# Reshaping a minibinder against the endonuclease RuvC

A glutamate lay midway along an exposed stretch of β-strand, placing a negative charge beside backbone groups available for pairing with another protein. The strand belonged to the target, the crossover junction endodeoxyribonuclease RuvC from an Omnitrophica bacterium. The starting design was a minibinder of 87 residues.

Target sequence: MRILGVDPGLGITGYGVIEAGAGRFKLLEAGIVKSSSRHTLAQRLTSLYRGIRDVVREYRPTDLILEKLYSHYRHQMTAIAMAHARGVIALTAGEFPRLRLVSYSAKRIKKALTGNGNASKMQVQRTVQGILRLKKLPAPADVSDALALAIAHAYITRANRNREEG

Starting design: DDDDDDDDDGNKRYVTLYQDNKPVLELEFYIDDDDEEIEERFVRGKREYRRRMEELKEISDPKERKKEAKKAAKEFVKFVKELQKEQ

Predicted structure:
């Protein structure tokens, strides 16, 4: 199962592609799509769309994972910019019939990774590093956060299968 | 300072490719406009680089394999720089 995690942002969107099988997770590619504030909204969203579309075309993931939006962000302009980026990512997923768009709450992601739904961002990132056996945390944090989404999905999917079989 | 983010020209991609959960290539790629031809050439070049890295696994001598991997990475980085100059 090949999973694409995406941490959306208008200026910086992080992504990570993992392959989840019977063994350890394989990290294939991770990175950022960055856009300039000098460009129009349409140009920035087009660049984001193309960047993520290219990753989907290359790796052909079955699942694209986003974090659920919340209406009570402290910084409303940041939330608006994230919603623009998130909308483009959802549109990108819609273009690929075999690609499922899946969303999880932050609490569910944290619980799947650490066993604690209230884990700190750093605890989650350290857990991702440990699971993937990376010498350094991927930088910037947007990349680590995107990988957390993908790994959490793999764990949640495995847990659901186990309940159905047992 | 976070103010410096606004001085970036154009759109950028930062890509890290992994093999055996180790980074094998870190790349910054800049696309000035929505130039689909340049973007397609970048994607194709990346695909060819990954194919080359897979072929290098057949080299049994670790020192020779590492030497060839560095050469392939330098060639791809040079290719990307040439693409950016065409913009």
């Amino acid at each position: 199962m090949r999973i694409l995690g995406v941490d959306p942002g208008l200026g910086i969107t992080g992504y990570g592609v993992i392959e989840a099988g019977a063994g350890r997770f394989k990290l294939l590619e991770a990175g950022i799509v960055k856009s300039s504030s000098r460009h129009t909204l349409a140009q920035r969203l087009t660049s984001l769309y193309r960047g993520i579309r290219d990753v989907v075309r290359e790796y052909r993931p079955t699942d694209l994972i986003l974090e659920k939006l919340y209406s009570h962000y402290r910084h409303q302009m940041t939330a608006i910019a994230m919603a623009h980026a998130r909308g483009v990512i959802a549109l990108t997923a819609g273009e690929f019939p075999r690609l499922r768009l899946v969303s999880y709450s932050a609490k569910r992601i944290k619980k799947a990774l650490t066993g604690n739904g209230n884990a700190s961002k750093m605890q989650v990132q350290r857990t991702v590093q440990g699971i993937l056996r990376l010498k350094k945390l991927p930088a910037p944090a947007d990349v680590s956060d995107a990988l957390a989404l993908a790994i959490a999905h793999a764990y949640i999917t495995r847990a659901n299968r186990n309940r159905e079989e047992g | 300072d976070d103010d410096d983010d606004d001085d970036d020209d154009g759109n950028k991609r930062y890509v890290t490719l992994y093999q055996d959960n180790k980074p094998v290539l870190e790349l910054e790629f800049y696309i000035d406009d929505d130039d689909e031809e340049i973007e397609e050439r970048f994607v194709r070049g990346k695909r060819e680089y990954r194919r080359r890295m897979e072929e290098l696994k057949e080299i049994s001598d670790p020192k020779e394999r590492k030497k060839e991997a560095k050469k392939a990475a330098k060639e791809f980085v040079k290719f990307v720089k040439e693409l950016q100059k065409e913009q």

All structures and effects on binding described here were computed, so they are plausible estimates rather than measurements.

In the starting model, the binder's first strand ran alongside the target's strand. Binder residues Lys12, Tyr14, Thr16 and Tyr18 formed backbone hydrogen bonds with target residues Lys34, Ile32, Ala30 and Leu28, respectively. The binder's second helix faced a target helix bearing Arg50, Asp54, Glu58 and Tyr59. Each trial altered the best design so far, called the current lead, and was judged against it.

## Trial 1: V15N, L17Y and K46Y

Of the starting design and the variant carrying V15N, L17Y and K46Y, the better predicted binder was the starting design, which remained the lead. On the binder's first strand, Asn15 and Tyr17 still lay against target Glu29, and Asn15 added a hydrogen bond to it. In the second helix, binder Lys46 had formed salt bridges with target Glu29 and Glu58. Tyrosine instead rested against target Glu58 and Tyr59, hydrogen bonding to the latter.

Removing a positive charge from between two carboxylates may have outweighed the gains, which included a salt bridge from binder Arg13 to target Glu58. The three changes came together, however, so none could be blamed alone.

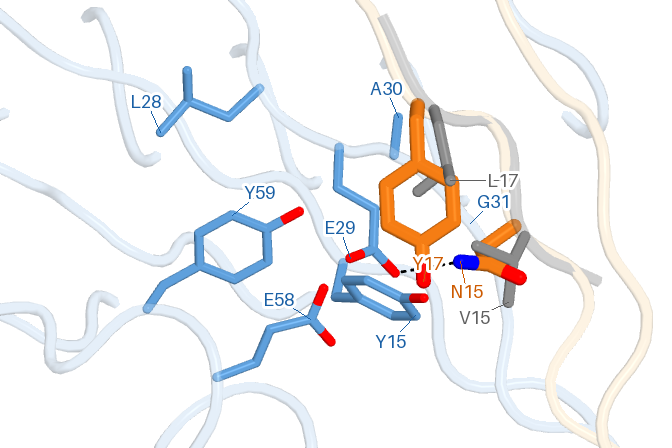
V15N and L17Y near target Glu29, Glu58 and Tyr59, with old side chains in gray, new ones in orange and target residues in blue. Only one of the repeated predictions is pictured each time, with dashes for its possible hydrogen bonds; only those that persist from model to model count as bonds in the text.

## Trial 2: D7P

With D7P, the modelled interaction with the target was essentially unaffected, and the change was not kept. Neither aspartate nor proline at this position in the binder's first helix made a lasting contact with the target. Proline removes a charge and restricts the backbone, but neither effect seemed to matter here.

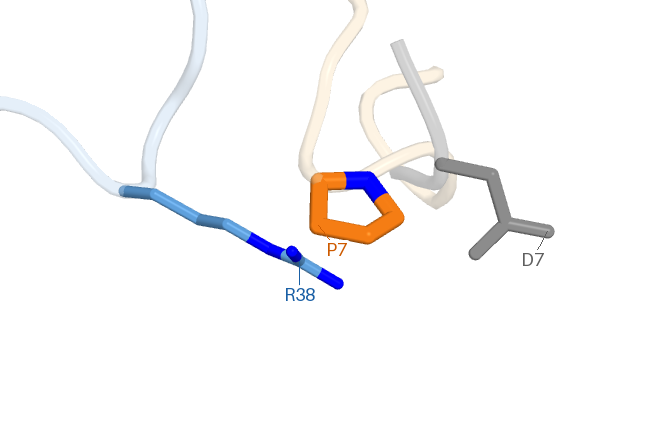
D7P near target Arg38, with the earlier binder superimposed on the new pose.

## Trial 3: Y14Q

This trial examined Y14Q. Predicted binding was enhanced, and the variant became the current lead. Binder Tyr14, in the first strand, had lain against target Ile32 and Lys34. Glutamine preserved the backbone pairing and packing with Ile32, gave up the contact with Lys34, and formed a hydrogen bond to the backbone of target Ala139.

A flexible side chain ending in an amide suits an exposed peptide group, and this link to a target loop may explain the gain. Other contacts shifted too: binder Arg50 gained a salt bridge with target Glu58, while binder Asp9 lost one with target Arg38.

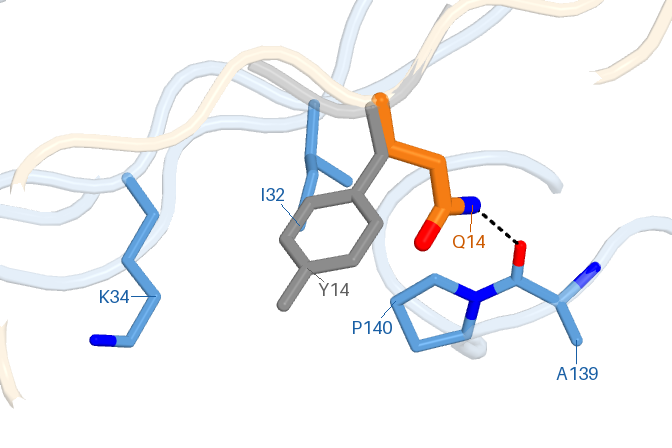
Y14Q with target Ile32, Lys34, Ala139 and Pro140.

## Trial 4: D8A, G10R and K12L

Together, D8A, G10R and K12L amounted to an upgrade in predicted binding, and all three were carried forward. In the lead, binder Asp8 had formed a salt bridge from the first helix to target Arg38, whereas Ala8 made a backbone hydrogen bond with target Lys34. Binder Arg10, like the loop glycine it replaced, only grazed the target around Lys34 and Ser36. Binder Leu12 retained the strand pairing and side-chain contact with target Lys34, and binder Asp9 gained a hydrogen bond to the backbone of target Ser37.

Leucine can lie along the hydrocarbon part of a lysine without bringing a second positive charge close. That was a plausible source of the benefit, although K12L was never tested alone.

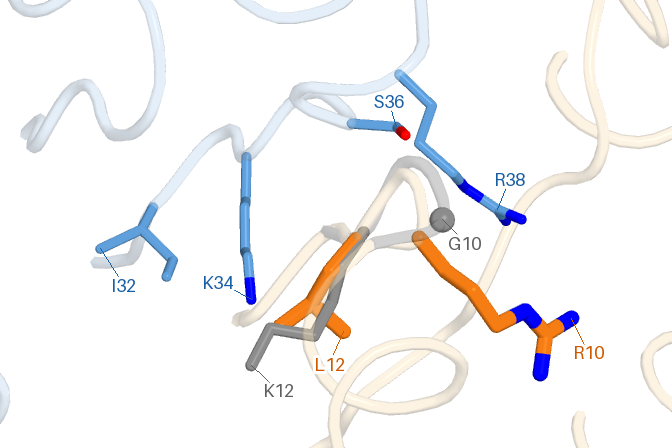
K12L and G10R with target Ile32, Lys34, Ser36 and Arg38.

## Trial 5: Y18F

Between the current lead and the Y18F variant, neither was clearly the better predicted binder, so tyrosine stayed. At this position in the binder's first strand, both rings lay against target Leu27, Leu28 and Glu29, and the backbone pairing with Leu28 persisted. The tyrosine hydroxyl therefore appeared to contribute little.

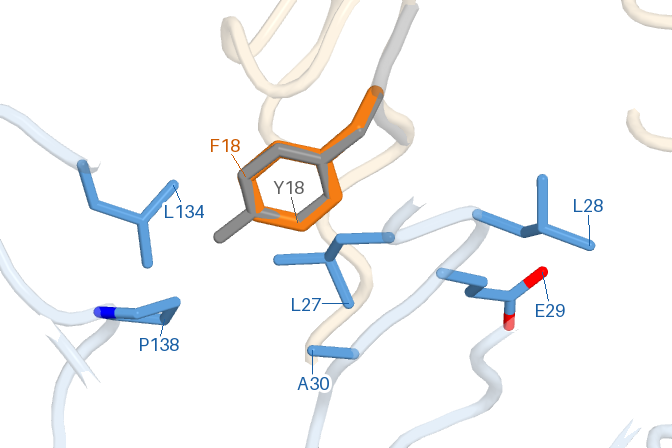
Y18F with target Leu27, Leu28, Glu29, Leu134 and Pro138.

## Trial 6: N21S

With N21S, the computed interaction suffered, and the change was discarded. From a binder loop, Asn21 had hydrogen bonded to the backbones of target Phe25, Leu27 and Leu132. Serine maintained only the bond to Leu132. An asparagine amide can donate and accept hydrogen bonds through separate atoms, and the shorter serine probably could not span these two segments of the target.

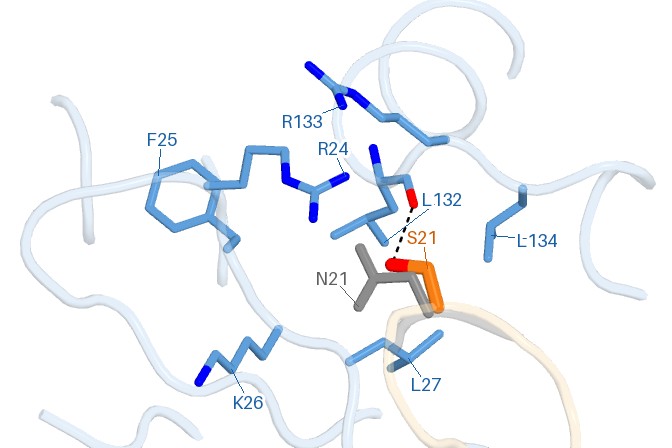
N21S among target residues including Phe25, Leu27 and Leu132.

## Trial 7: A8D

Next came A8D, which restored the original residue in the binder's first helix. Predicted binding was about the same, and the lead retained alanine. The backbone hydrogen bond from binder Ala8 to target Lys34 gave way to a glancing contact. Because this reversal cost little, the gain in trial 4 probably arose from G10R, K12L or both.

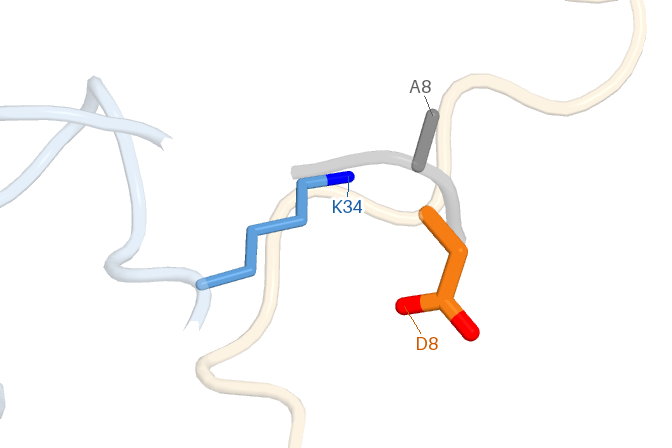
A8D beside target Lys34.

## Trial 8: T16I, K57E and E58K

The combination of T16I, K57E and E58K proved neutral for modelled binding and was not adopted. Binder Ile16 kept the strand pairing that threonine had made with target Ala30 and added a nonpolar contact with target Pro138. Binder positions 57 and 58, in the second helix, had no stable contact with the target before or after. The added packing was either of little value or offset by the helix changes.

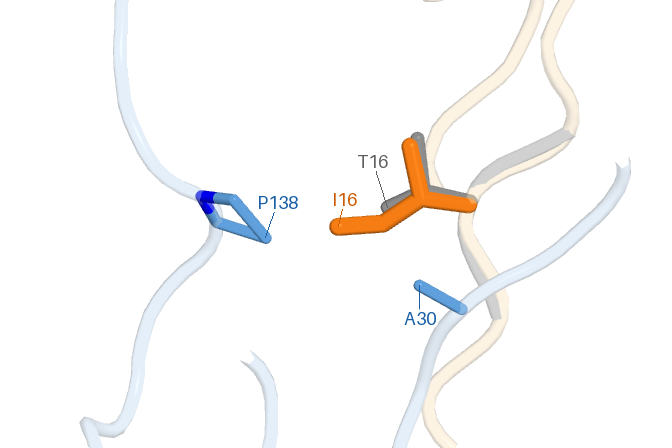
T16I with target Ala30 and Pro138.

## Trial 9: L17I

Of the current lead and its L17I variant, neither was predicted to bind appreciably better, and leucine remained. Both side chains rested against target Glu29 from the binder's first strand. The isomers share their size and nonpolar character, and the site apparently tolerated the difference in branching.

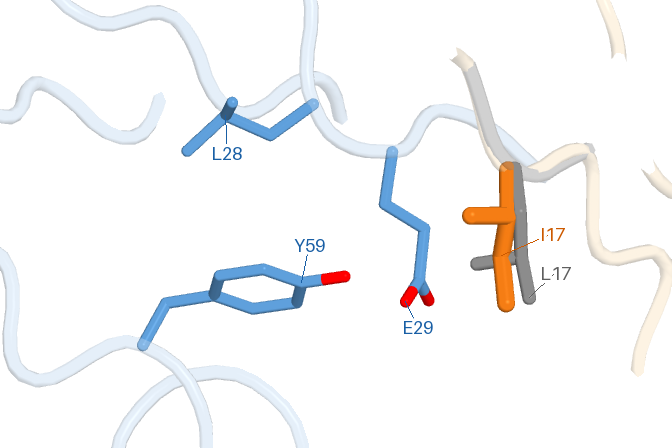
L17I with target Leu28, Glu29 and Tyr59.

## Trial 10: D33E, V43F and R47V

With D33E, V43F and R47V, the predicted interaction was largely unaffected, so the lead stood. In a binder loop, Glu33 still touched target His39 but lacked the hydrogen bond that aspartate had made. In the second helix, Phe43 extended the valine's contact with target Asp54 to target Arg57 and Glu58. Binder Val47 settled against that same glutamate, which arginine had only brushed.

Binder Glu40 also gained a salt bridge with target Arg57. The broader contact brought no net advantage, perhaps because nonpolar groups gain little by covering charged, well-hydrated side chains.

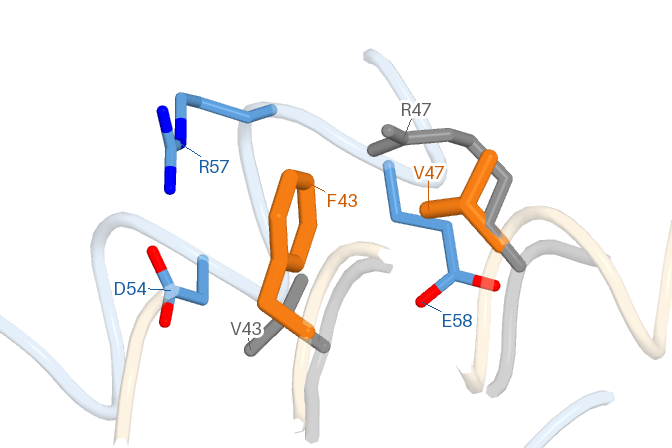
V43F and R47V with target Asp54, Arg57 and Glu58.

## Trial 11: K46E

Here K46E was examined. Predicted binding was greatly diminished, and the lead kept its lysine. Binder Lys46 had reached from the second helix to form salt bridges with target Glu29 and Glu58. The variant could not be placed reliably on the target, so its contacts were unknown.

In the old arrangement, glutamate would have put a third negative charge between two others, turning attraction into repulsion. This interpretation also fitted trial 1, in which a variant lacking the lysine fared worse.

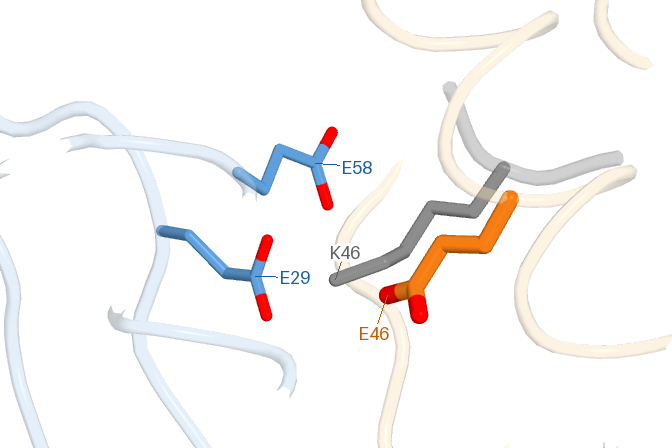
K46E near target Glu29 and Glu58, with the variant superimposed on the earlier design's pose.

## Trial 12: L17R

L17R was a large downgrade in predicted binding and was set aside. Like leucine, binder Arg17 lay against target Glu29, and it added salt bridges to target Glu29 and Glu58 and a hydrogen bond to target Tyr59. Meanwhile, binder Lys46 lost its packing against Glu29, binder Ala8 its backbone bond to target Lys34, and binder Asp9 its packing against target Ser37.

The contacts did not readily explain so large a decline. Arginine may have crowded a site already served by Lys46, or paid more to shed its water than the salt bridges returned.

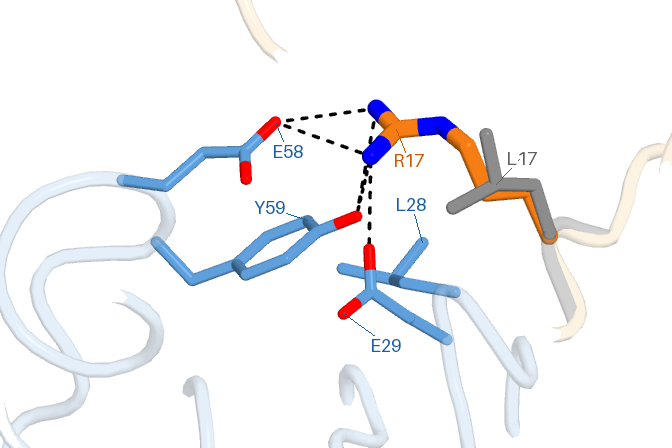
L17R with target Leu28, Glu29, Glu58 and Tyr59.

## Trial 13: D33N

Comparing the D33N variant with the current lead revealed no clearly better predicted binder, and aspartate stayed. Binder Asp33 had touched and hydrogen bonded to target His39, whereas asparagine made no persistent target contact. In agreement with trial 10, the hydrogen bond from this loop seemed dispensable.

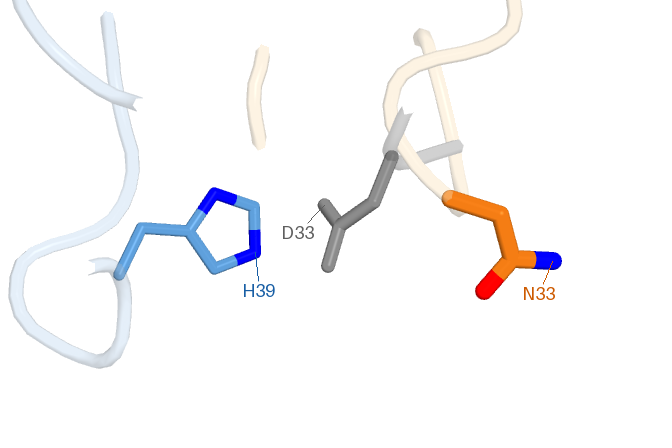
D33N beside target His39.

## Trial 14: E36V

With E36V, the modelled interaction suffered severely, and the change was rejected. Binder Glu36, in the second helix, had lain against target Arg50 and formed a salt bridge with it. No trustworthy arrangement of the complex emerged for the variant. Valine is short and uncharged, so loss of that ion pair was a likely cause, although its weaker preference for helices could also have contributed.

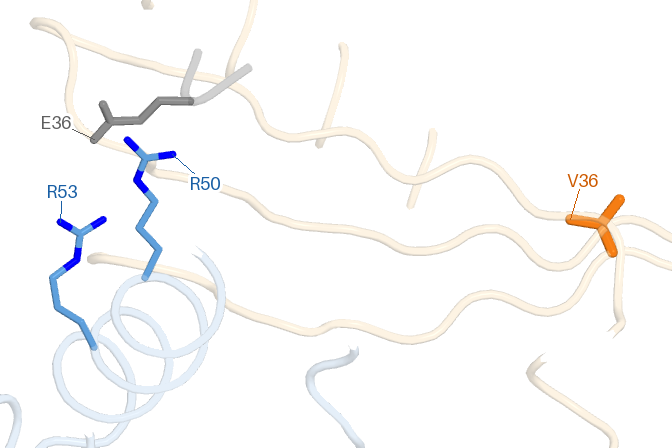
E36V near target Arg50 and Arg53, with the variant superimposed on the earlier design's pose.

## Trial 15: F29L

This trial tested F29L. Computed binding was essentially unaffected, and phenylalanine was retained. Neither residue engaged the target consistently from this position in the binder's second strand, which probably explained why a smaller nonpolar side chain was tolerated.

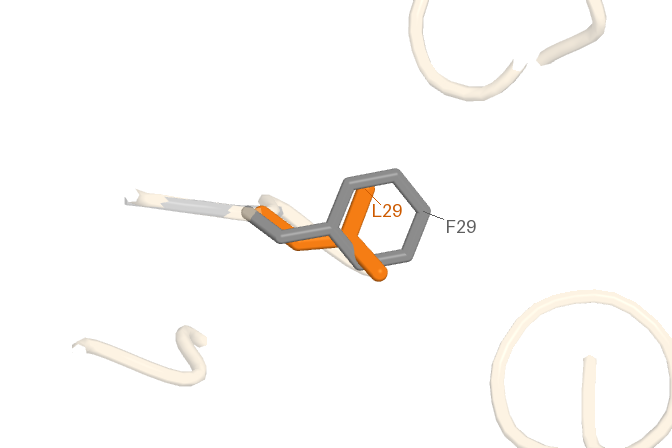
F29L in the binder, with no target residue near enough to be drawn.

## Trial 16: L12R, Q14E and T16V

Taken together, L12R, Q14E and T16V were a downgrade in predicted binding, leaving the lead unchanged. All three positions in the binder's first strand kept their backbone pairing. However, Arg12 brought a positive charge close to target Lys34, and Glu14 lost the hydrogen bond to the backbone of target Ala139. Binder Asp9 also lost its contacts with target Ser37, although binder Arg13 gained a salt bridge with target Asp54.

Repulsion at position 12 and loss of the amide donor at position 14 would both fit the earlier trials, but their effects could not be separated from each other or from T16V.

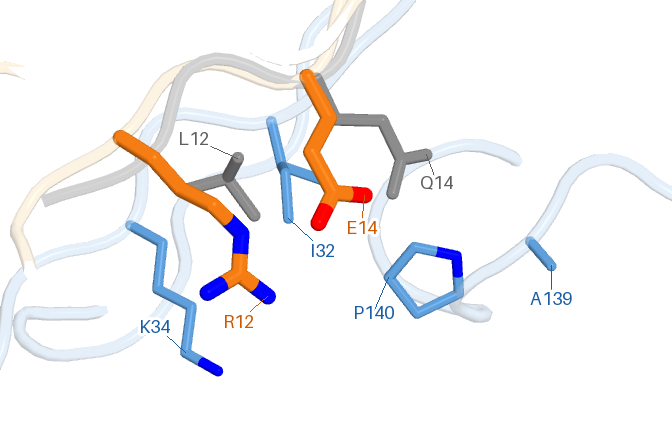
Q14E and L12R with target Ile32, Lys34, Ala139 and Pro140.

## The final design: D8A, G10R, K12L and Y14Q

The best design overall was the lead established in trial 4, carrying D8A, G10R, K12L and Y14Q. It was predicted to bind far better than the starting design, and its interface was modelled with confidence.

Final sequence: DDDDDDDADRNLRQVTLYQDNKPVLELEFYIDDDDEEIEERFVRGKREYRRRMEELKEISDPKERKKEAKKAAKEFVKFVKELQKEQ

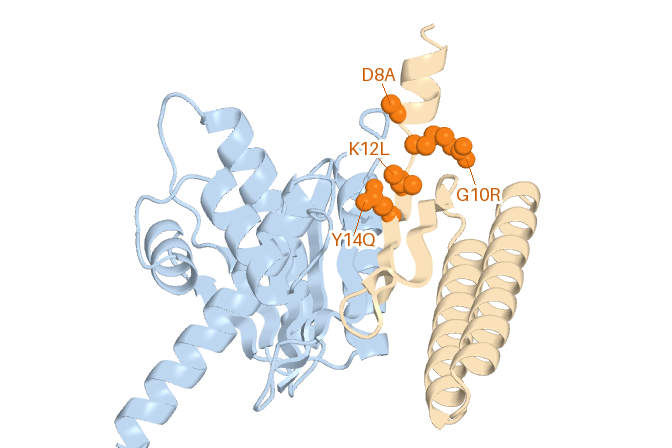
The whole final complex, with the target in pale blue, the binder in pale orange and the side chains that differ from the start as orange spheres.

## What the target wanted from a binder

The predictions favored a binder strand paired with target Leu28 to Lys34 through binder positions 12, 14, 16 and 18. Along that strand, they favored glutamine at 14 to reach the target's Ala139 loop and, less certainly, leucine at 12 beside target Lys34. Leucine or isoleucine served at 17, and tyrosine or phenylalanine at 18.

Beyond the strand, the models favored three polar anchors on the binder: Asn21 against exposed target backbone, acidic Glu36 opposite target Arg50, and basic Lys46 between target Glu29 and Glu58. Binder positions 7, 8, 29 and 33 tolerated the changes tried.

The predictions argued against shortening Asn21, replacing Glu36 with valine, reversing the charge of Lys46 or placing arginine at 17. Added contacts alone were a poor guide, since neither broader packing nor extra salt bridges ensured better predicted binding.